Mutating a nanobody against a ComFB family protein

The target is a late competence development ComFB family protein from Tepidibacter, possibly a single domain of it: MNELKNYMEDLVDIHLNKLLEEYKDVCKCNRCILDIKAMALNNLKPRYGVTQRGNLFIRIDESTNESNVKIISEIIKAIEKVSKNPHGGDE

The starting nanobody, numbered sequentially along its chain: QVQLVESGGGSVQAGGSLRLSCAASGQSLEDSIVGWFRQAPGKEREGVAALVNRRDLTYYADSVKGRFTVSLDNAKNTVYLQMNSLKPEDTALYYCAADDIDGDSSQDSDSDFYWGQGTQVTVSA

Structure prediction before any mutation:
Amino acid sequence: MNELKNYMEDLVDIHLNKLLEEYKDVCKCNRCILDIKAMALNNLKPRYGVTQRGNLFIRIDESTNESNVKIISEIIKAIEKVSKNPHGGDE
Amino acid sequence: QVQLVESGGGSVQAGGSLRLSCAASGQSLEDSIVGWFRQAPGKEREGVAALVNRRDLTYYADSVKGRFTVSLDNAKNTVYLQMNSLKPEDTALYYCAADDIDGDSSQDSDSDFYWGQGTQVTVSA
């Protein structure tokens, strides 16, 4: 019925997918992609809202909007860090 | 210590062009994530463009895509924002900001960036 959702996850997905098209020398396996998303999300302010019948409602006065440039910056930093130790360390 | 100085702002009629400059000292922008931001009166600051020279990556907000172009002159350690087909809604104080691509991150907003003081762009109808 109603679900709690962090909209920042959707924003990170959108930007990461576009950025990965431009990266050629990095691992894009499922573990690396999840590690990148987790690292980026941990360095971004969440945008929690409540969905009702697929519509997302975010309370405006509780939001400090992260700029798209900050979101992209954290994703790029995460790609650089994960690429140095890919596959979660492959253990 | 990184210092950023914007220039090139001014007044222009709609449809006109301006070129903003962001000169950096204290650190090379070659390995930085460089962003252009703008803030209109009474509104939140928004990111409009970014450049990551090490990876040859650019980003543009949908509202400026196709009209604005960001570039870097490594020899002058200067980032440019070419703004074409300007509209009244582009009126804002424009800032450049830089962050080290290999630097630490924090959850505390834009505090990881070094910011310039801004340059005013005014577009009249």

Every structure and binding effect here is a computational judgment of a modelled interface, not a measurement.

Is the variant with Y to M at position 59, D to N at 99 and D to E at 100 a stronger or weaker binder than the starting sequence?

Prediction: Weaker. In CDR2, Y59 hydrogen-bonds to target N68 and rests against N68, V69 and I72, whereas methionine, with no hydroxyl, touches only target I72 and I76. In CDR3, neutral N99 reduces a salt bridge with target K77 to a hydrogen bond. Position 100 only grazes K77 either way, so the other mutations are likelier causes. The starting sequence remains the parent.

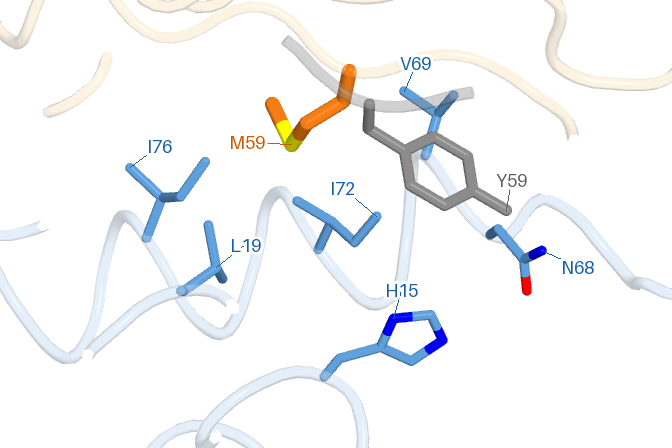
Y to M at position 59 near target N68, V69, I72 and I76, with the old side chain gray, the new one orange and target residues blue. Dashes in these pictures mark polar contacts in a single prediction; a bond that most other predictions lack is treated as absent in the text.

How does predicted affinity change with L to I at position 57, S to T at 109 and F to L at 113?

Prediction: It falls. Binder I57 keeps leucine's contacts with target E22 and Y23, and T109 settles against target K70. However, L113 loses the contact that the larger phenylalanine makes with K70, and binder Y59 leaves target N68 and V69, hydrogen-bonding to H15 instead. These losses may outweigh the gains, and the parent stands.

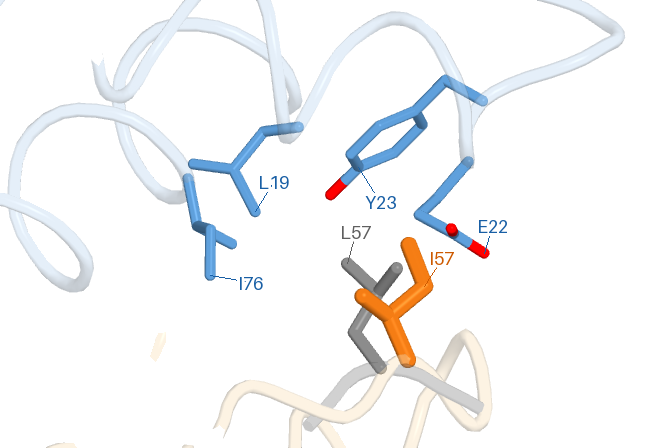
L to I at position 57, with target L19, E22, Y23 and I76.

Is it true that I to V at position 33, A to G at 50 and D to Y at 112 would leave binding unaffected?

Prediction: Yes, essentially. The nanobody shifts on the target. Its V33 exchanges target I76 for K77, G50 nearly loses target V69, and Y112 trades a salt bridge with target K70 for a hydrogen bond to S73. Removing a negative charge near target E74 may offset the losses. These mutations are not kept.

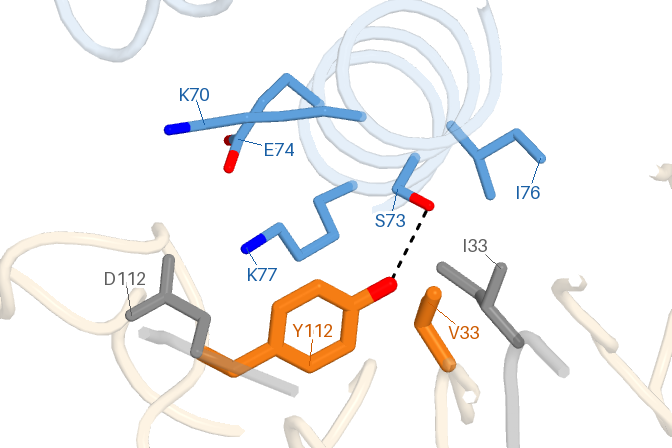
D to Y at position 112 and I to V at 33, with target K70, S73, E74, I76 and K77.

Does the variant with D to G at position 56, L to I at 57 and D to T at 112 bind less well than the parent sequence?

Prediction: No, it binds better. Binder I57 adds hydrophobic target L19 to its contacts with E22 and Y23. T112 gives up the salt bridge to target K70 but also ends the repulsion from E74. Position 56 has no lasting contact before or after. Isoleucine at 57 also appeared in a weaker variant, so it cannot take sole credit. This variant becomes the parent sequence.

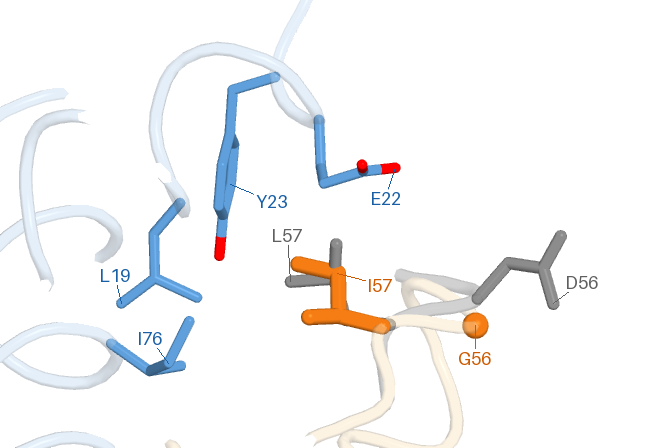
L to I at position 57 and D to G at 56, with target L19, E22, Y23 and I76.

Would R to S at position 55, D to P at 100 and S to D at 109 tighten or loosen the grip on the target?

Prediction: Loosen it greatly. Binder R55 lies against target Y23 and forms a salt bridge with E80, and short, neutral serine does neither. D109 brings a negative charge near target E66, while P100 may constrain CDR3, where D102 loses its salt bridge to target K84. The parent is retained.

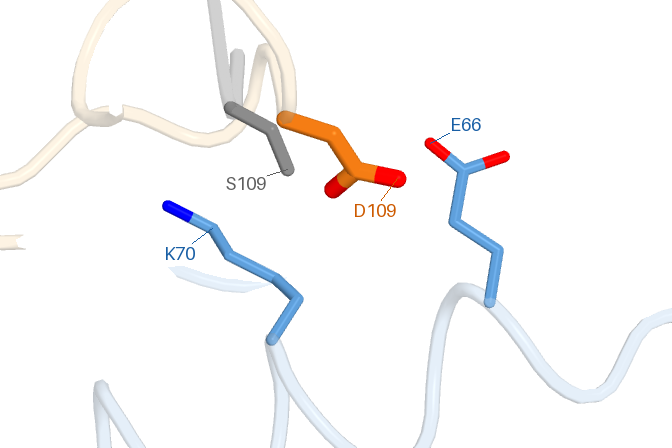
S to D at position 109, with target E66 and K70.

Do I to D at position 57 and D to G at 102 make a stronger or weaker binder?

Prediction: Far weaker. The complex cannot be modelled reliably, so only the old contacts offer clues. Aspartate would put a negative charge beside greasy target L19 and acidic E22, and glycine cannot form the salt bridge to target K84. Neither is adopted.

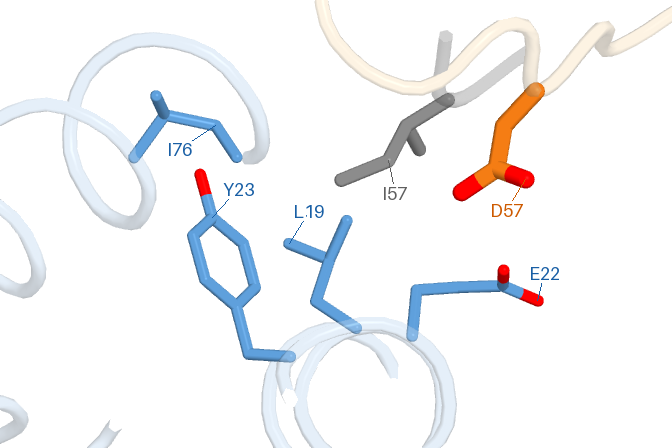
I to D at position 57, with target L19, E22, Y23 and I76.

Describe the change in predicted affinity from G to D at position 35 and D to I at 99.

Prediction: It falls steeply, and no dependable binding arrangement emerges. The parent's D99 hydrogen-bonds to target S73 and pairs with K77, which isoleucine cannot do. Its G35, in CDR1, just brushes target V69, where a charged side chain may be hard to accommodate. The parent stays.

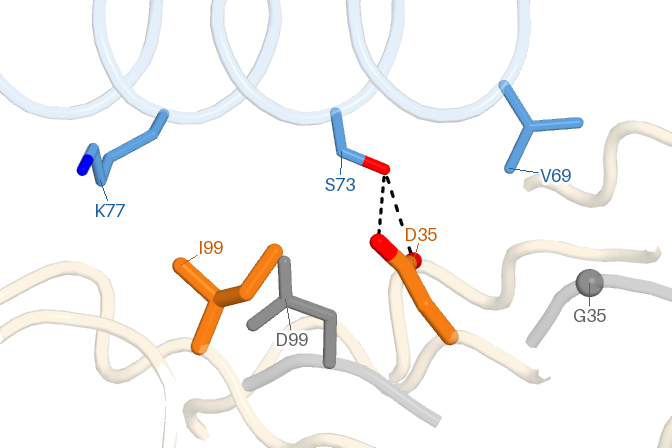
D to I at position 99 and G to D at 35, with target V69, S73 and K77.

Is it true that D to E at position 100, G to S at 103 and S to D at 106 would leave binding unaffected?

Prediction: No, binding drops. E100 still only skims target K77, S103 loses glycine's slight contacts, and D106 loses a backbone hydrogen bond to target K70. Between them, binder D104 and S105 let go of target K77, N43 and E74, suggesting that this CDR3 stretch depends on its shape. The variant is set aside.

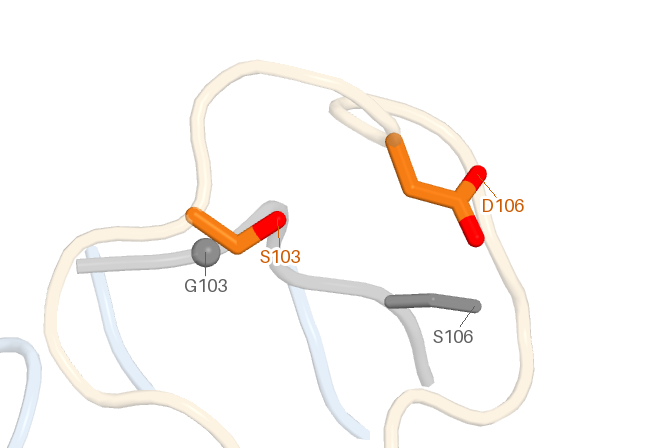
S to D at position 106 and G to S at 103, with the old binder laid onto the new pose and no target residue near enough to draw.

Does the variant with G to D at position 35, V to A at 52 and D to M at 102 bind less well than the parent?

Prediction: Yes, far less well, and its placement is uncertain. Aspartate again replaces the glycine near target V69, alanine offers less surface to target I76 than valine, and methionine has no charge to pair with target K84. Any of these could matter. The parent is unchanged.

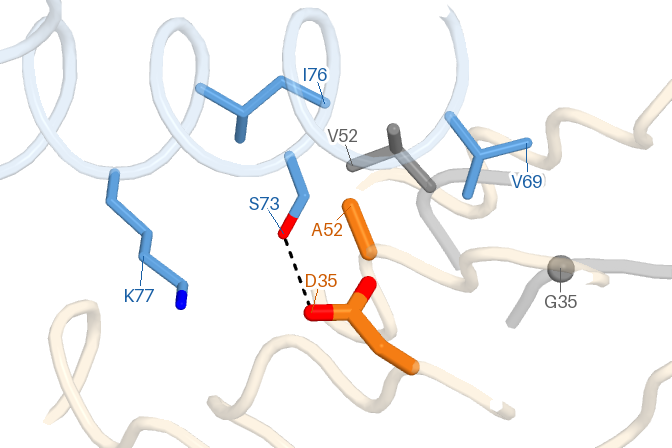
V to A at position 52 and G to D at 35, with target V69, S73, I76 and K77.

Would I to M at position 33, R to S at 55 and G to A at 103 tighten or loosen the grip?

Prediction: Loosen it greatly. M33 keeps target S73 but swaps I76 for V69, and S55 again forfeits the salt bridge to target E80. A103 hardly touches the target, while neighboring binder D104 loses its backbone bond to target K77. Both variants with S55 fare badly, which points to the arginine without isolating it. None is carried forward.

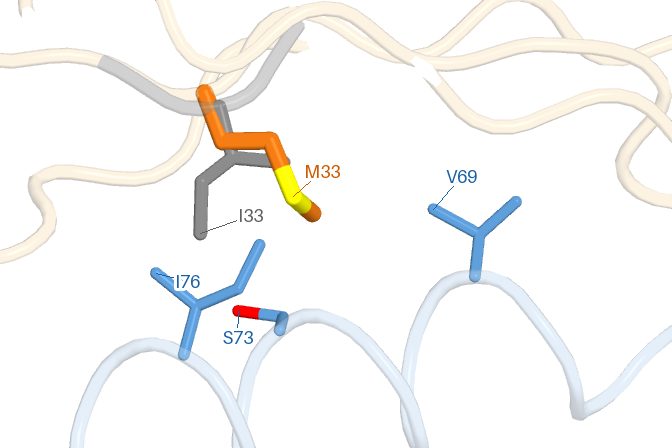
I to M at position 33, with target V69, S73 and I76.

Is the variant with R to K at position 55, D to N at 104 and S to K at 106 stronger or weaker than the parent?

Prediction: Weaker. K55 keeps the positive charge and the contact with target Y23, yet loses the salt bridge to E80, perhaps for want of arginine's reach. N104 preserves the backbone bond to target K77, but K106 loses the one to target K70. The parent holds.

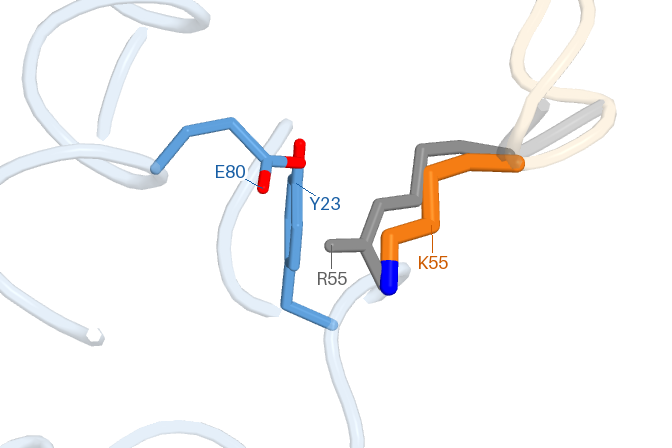
R to K at position 55, with target Y23 and E80.

What happens to predicted affinity with I to H at position 57 and S to D at 105?

Prediction: It falls sharply. H57 gains a hydrogen bond to target E22 but leaves Y23. The parent's S105 sits against target N43 and hydrogen-bonds to E74. Aspartate loses both contacts, plausibly repelled by that glutamate, and the flanking backbone bonds to target K77 and K70 also go. The variant is dropped.

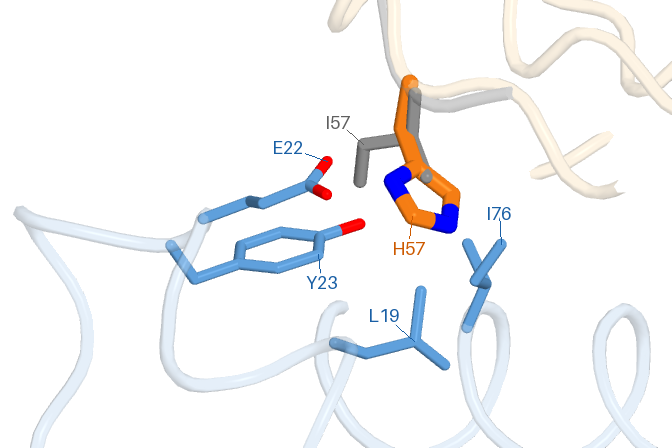
I to H at position 57, with target L19, E22, Y23 and I76.

Is it true that Y to V at position 59, S to R at 105 and F to Y at 113 would leave binding unaffected?

Prediction: No, binding drops greatly. The nanobody repositions, V59 retains only target I72, and Y113 merely grazes target V69 and S73, where phenylalanine sits snugly. R105 reaches target K77 instead of N43 and E74, and both flanking backbone bonds vanish. With either charge disrupting the loop, serine's small size probably matters. The parent remains.

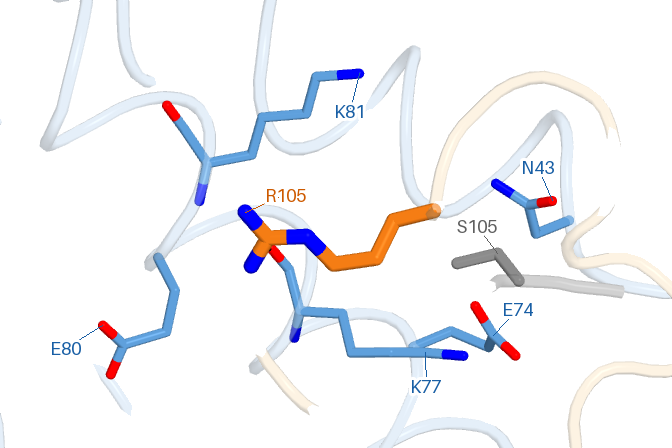
S to R at position 105, with target N43, E74, K77, E80 and K81.

Does the variant with G to E at position 35, D to T at 102 and F to Q at 113 bind less well than the parent?

Prediction: Yes, much less well. E35 hydrogen-bonds to target S73, but the nanobody moves, and its framework F37 and CDR2 A50 come off target V69. Polar Q113 has no stable contact, and T102 holds target K84 by a backbone bond instead of a salt bridge. The new bonds seem poor compensation for the lost hydrophobic contacts, and the parent is kept.

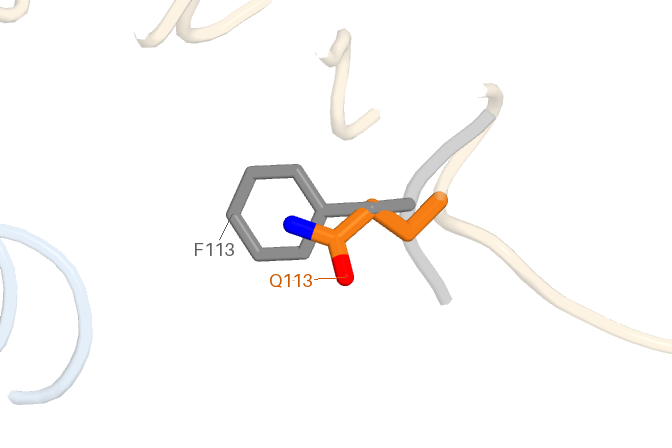
F to Q at position 113, with the old binder laid onto the new pose and no target residue near enough to draw.

Would I to E at position 101, D to W at 102 and S to E at 105 tighten or loosen the grip?

Prediction: Loosen it greatly, leaving no trustworthy model of the complex. The parent's I101 lies against target I76 and E80, and its S105 bonds to target E74, so both new glutamates would probably face like charges. Tryptophan also cannot form a salt bridge with target K84. The parent stands.

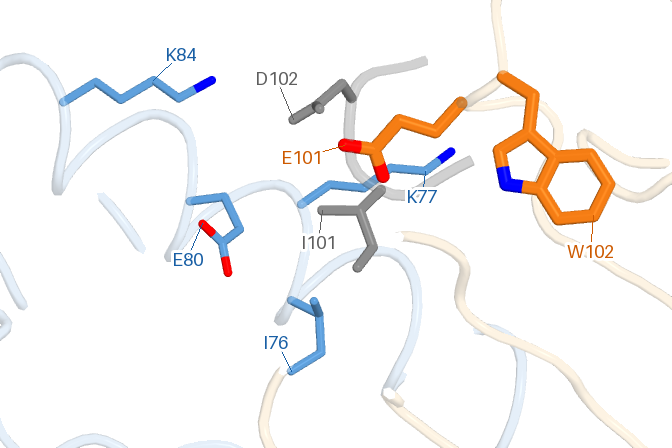
I to E at position 101 and D to W at 102, laid onto the parent's pose, with target I76, K77, E80 and K84.

Do V to F at position 52 and Q to P at 107 make a stronger or weaker binder?

Prediction: Stronger. The larger F52 covers target E80 as well as I76, while binder I57 gains target I76 and binder I101 gains target K77. P107 stays against target N43 and L44, though it loses K45 and a hydrogen bond to the L44 backbone. Binder F113 leaves target V69 and S73. Fuller packing around target I76 or a stiffer CDR3 could explain the gain. Both mutations are kept.

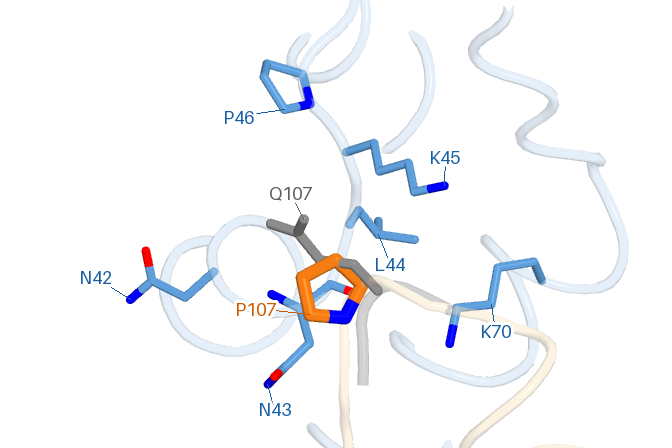
Q to P at position 107, with target N42, N43, L44, K45, P46 and K70.

This variant, carrying F52, G56, I57, P107 and T112, is the best overall. It is predicted to bind far better than the starting sequence, with moderate confidence in its interface: QVQLVESGGGSVQAGGSLRLSCAASGQSLEDSIVGWFRQAPGKEREGVAALFNRRGITYYADSVKGRFTVSLDNAKNTVYLQMNSLKPEDTALYYCAADDIDGDSSPDSDSTFYWGQGTQVTVSA

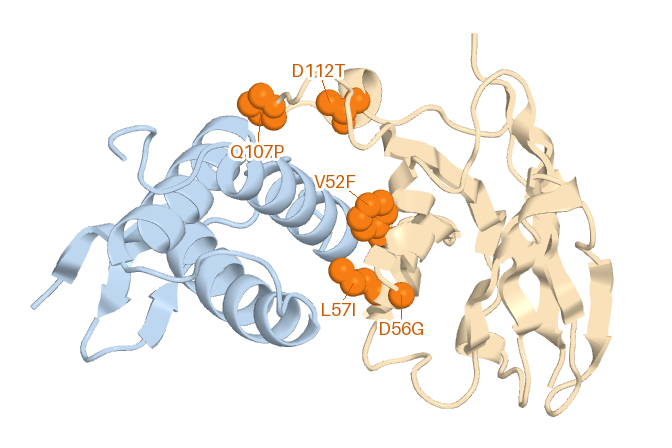
The final complex, target pale blue and binder pale orange, with side chains that differ from the start as orange spheres.

The predictions favor hydrophobic cover for the target helix bearing V69, I72 and I76, supplied by binder I33, F37, A50, F52, Y59 and I101, with binder I57 reaching across to target L19 and Y23. Around this core they favor arginine at binder position 55 for target E80, aspartate at 99 for target K77, tyrosine at 59 for target N68, and a small serine at 105 for target E74. They also favor a CDR3 shape that preserves the backbone bonds from binder 104 and 106 to target K77 and K70, with phenylalanine at 113 and neutral threonine at 112.

They disfavor acidic side chains at binder positions 35, 57 and 101, either charge at 105, and replacing D102, although its salt bridge is not among the final contacts. Because every variant combines mutations, each preference is an inference.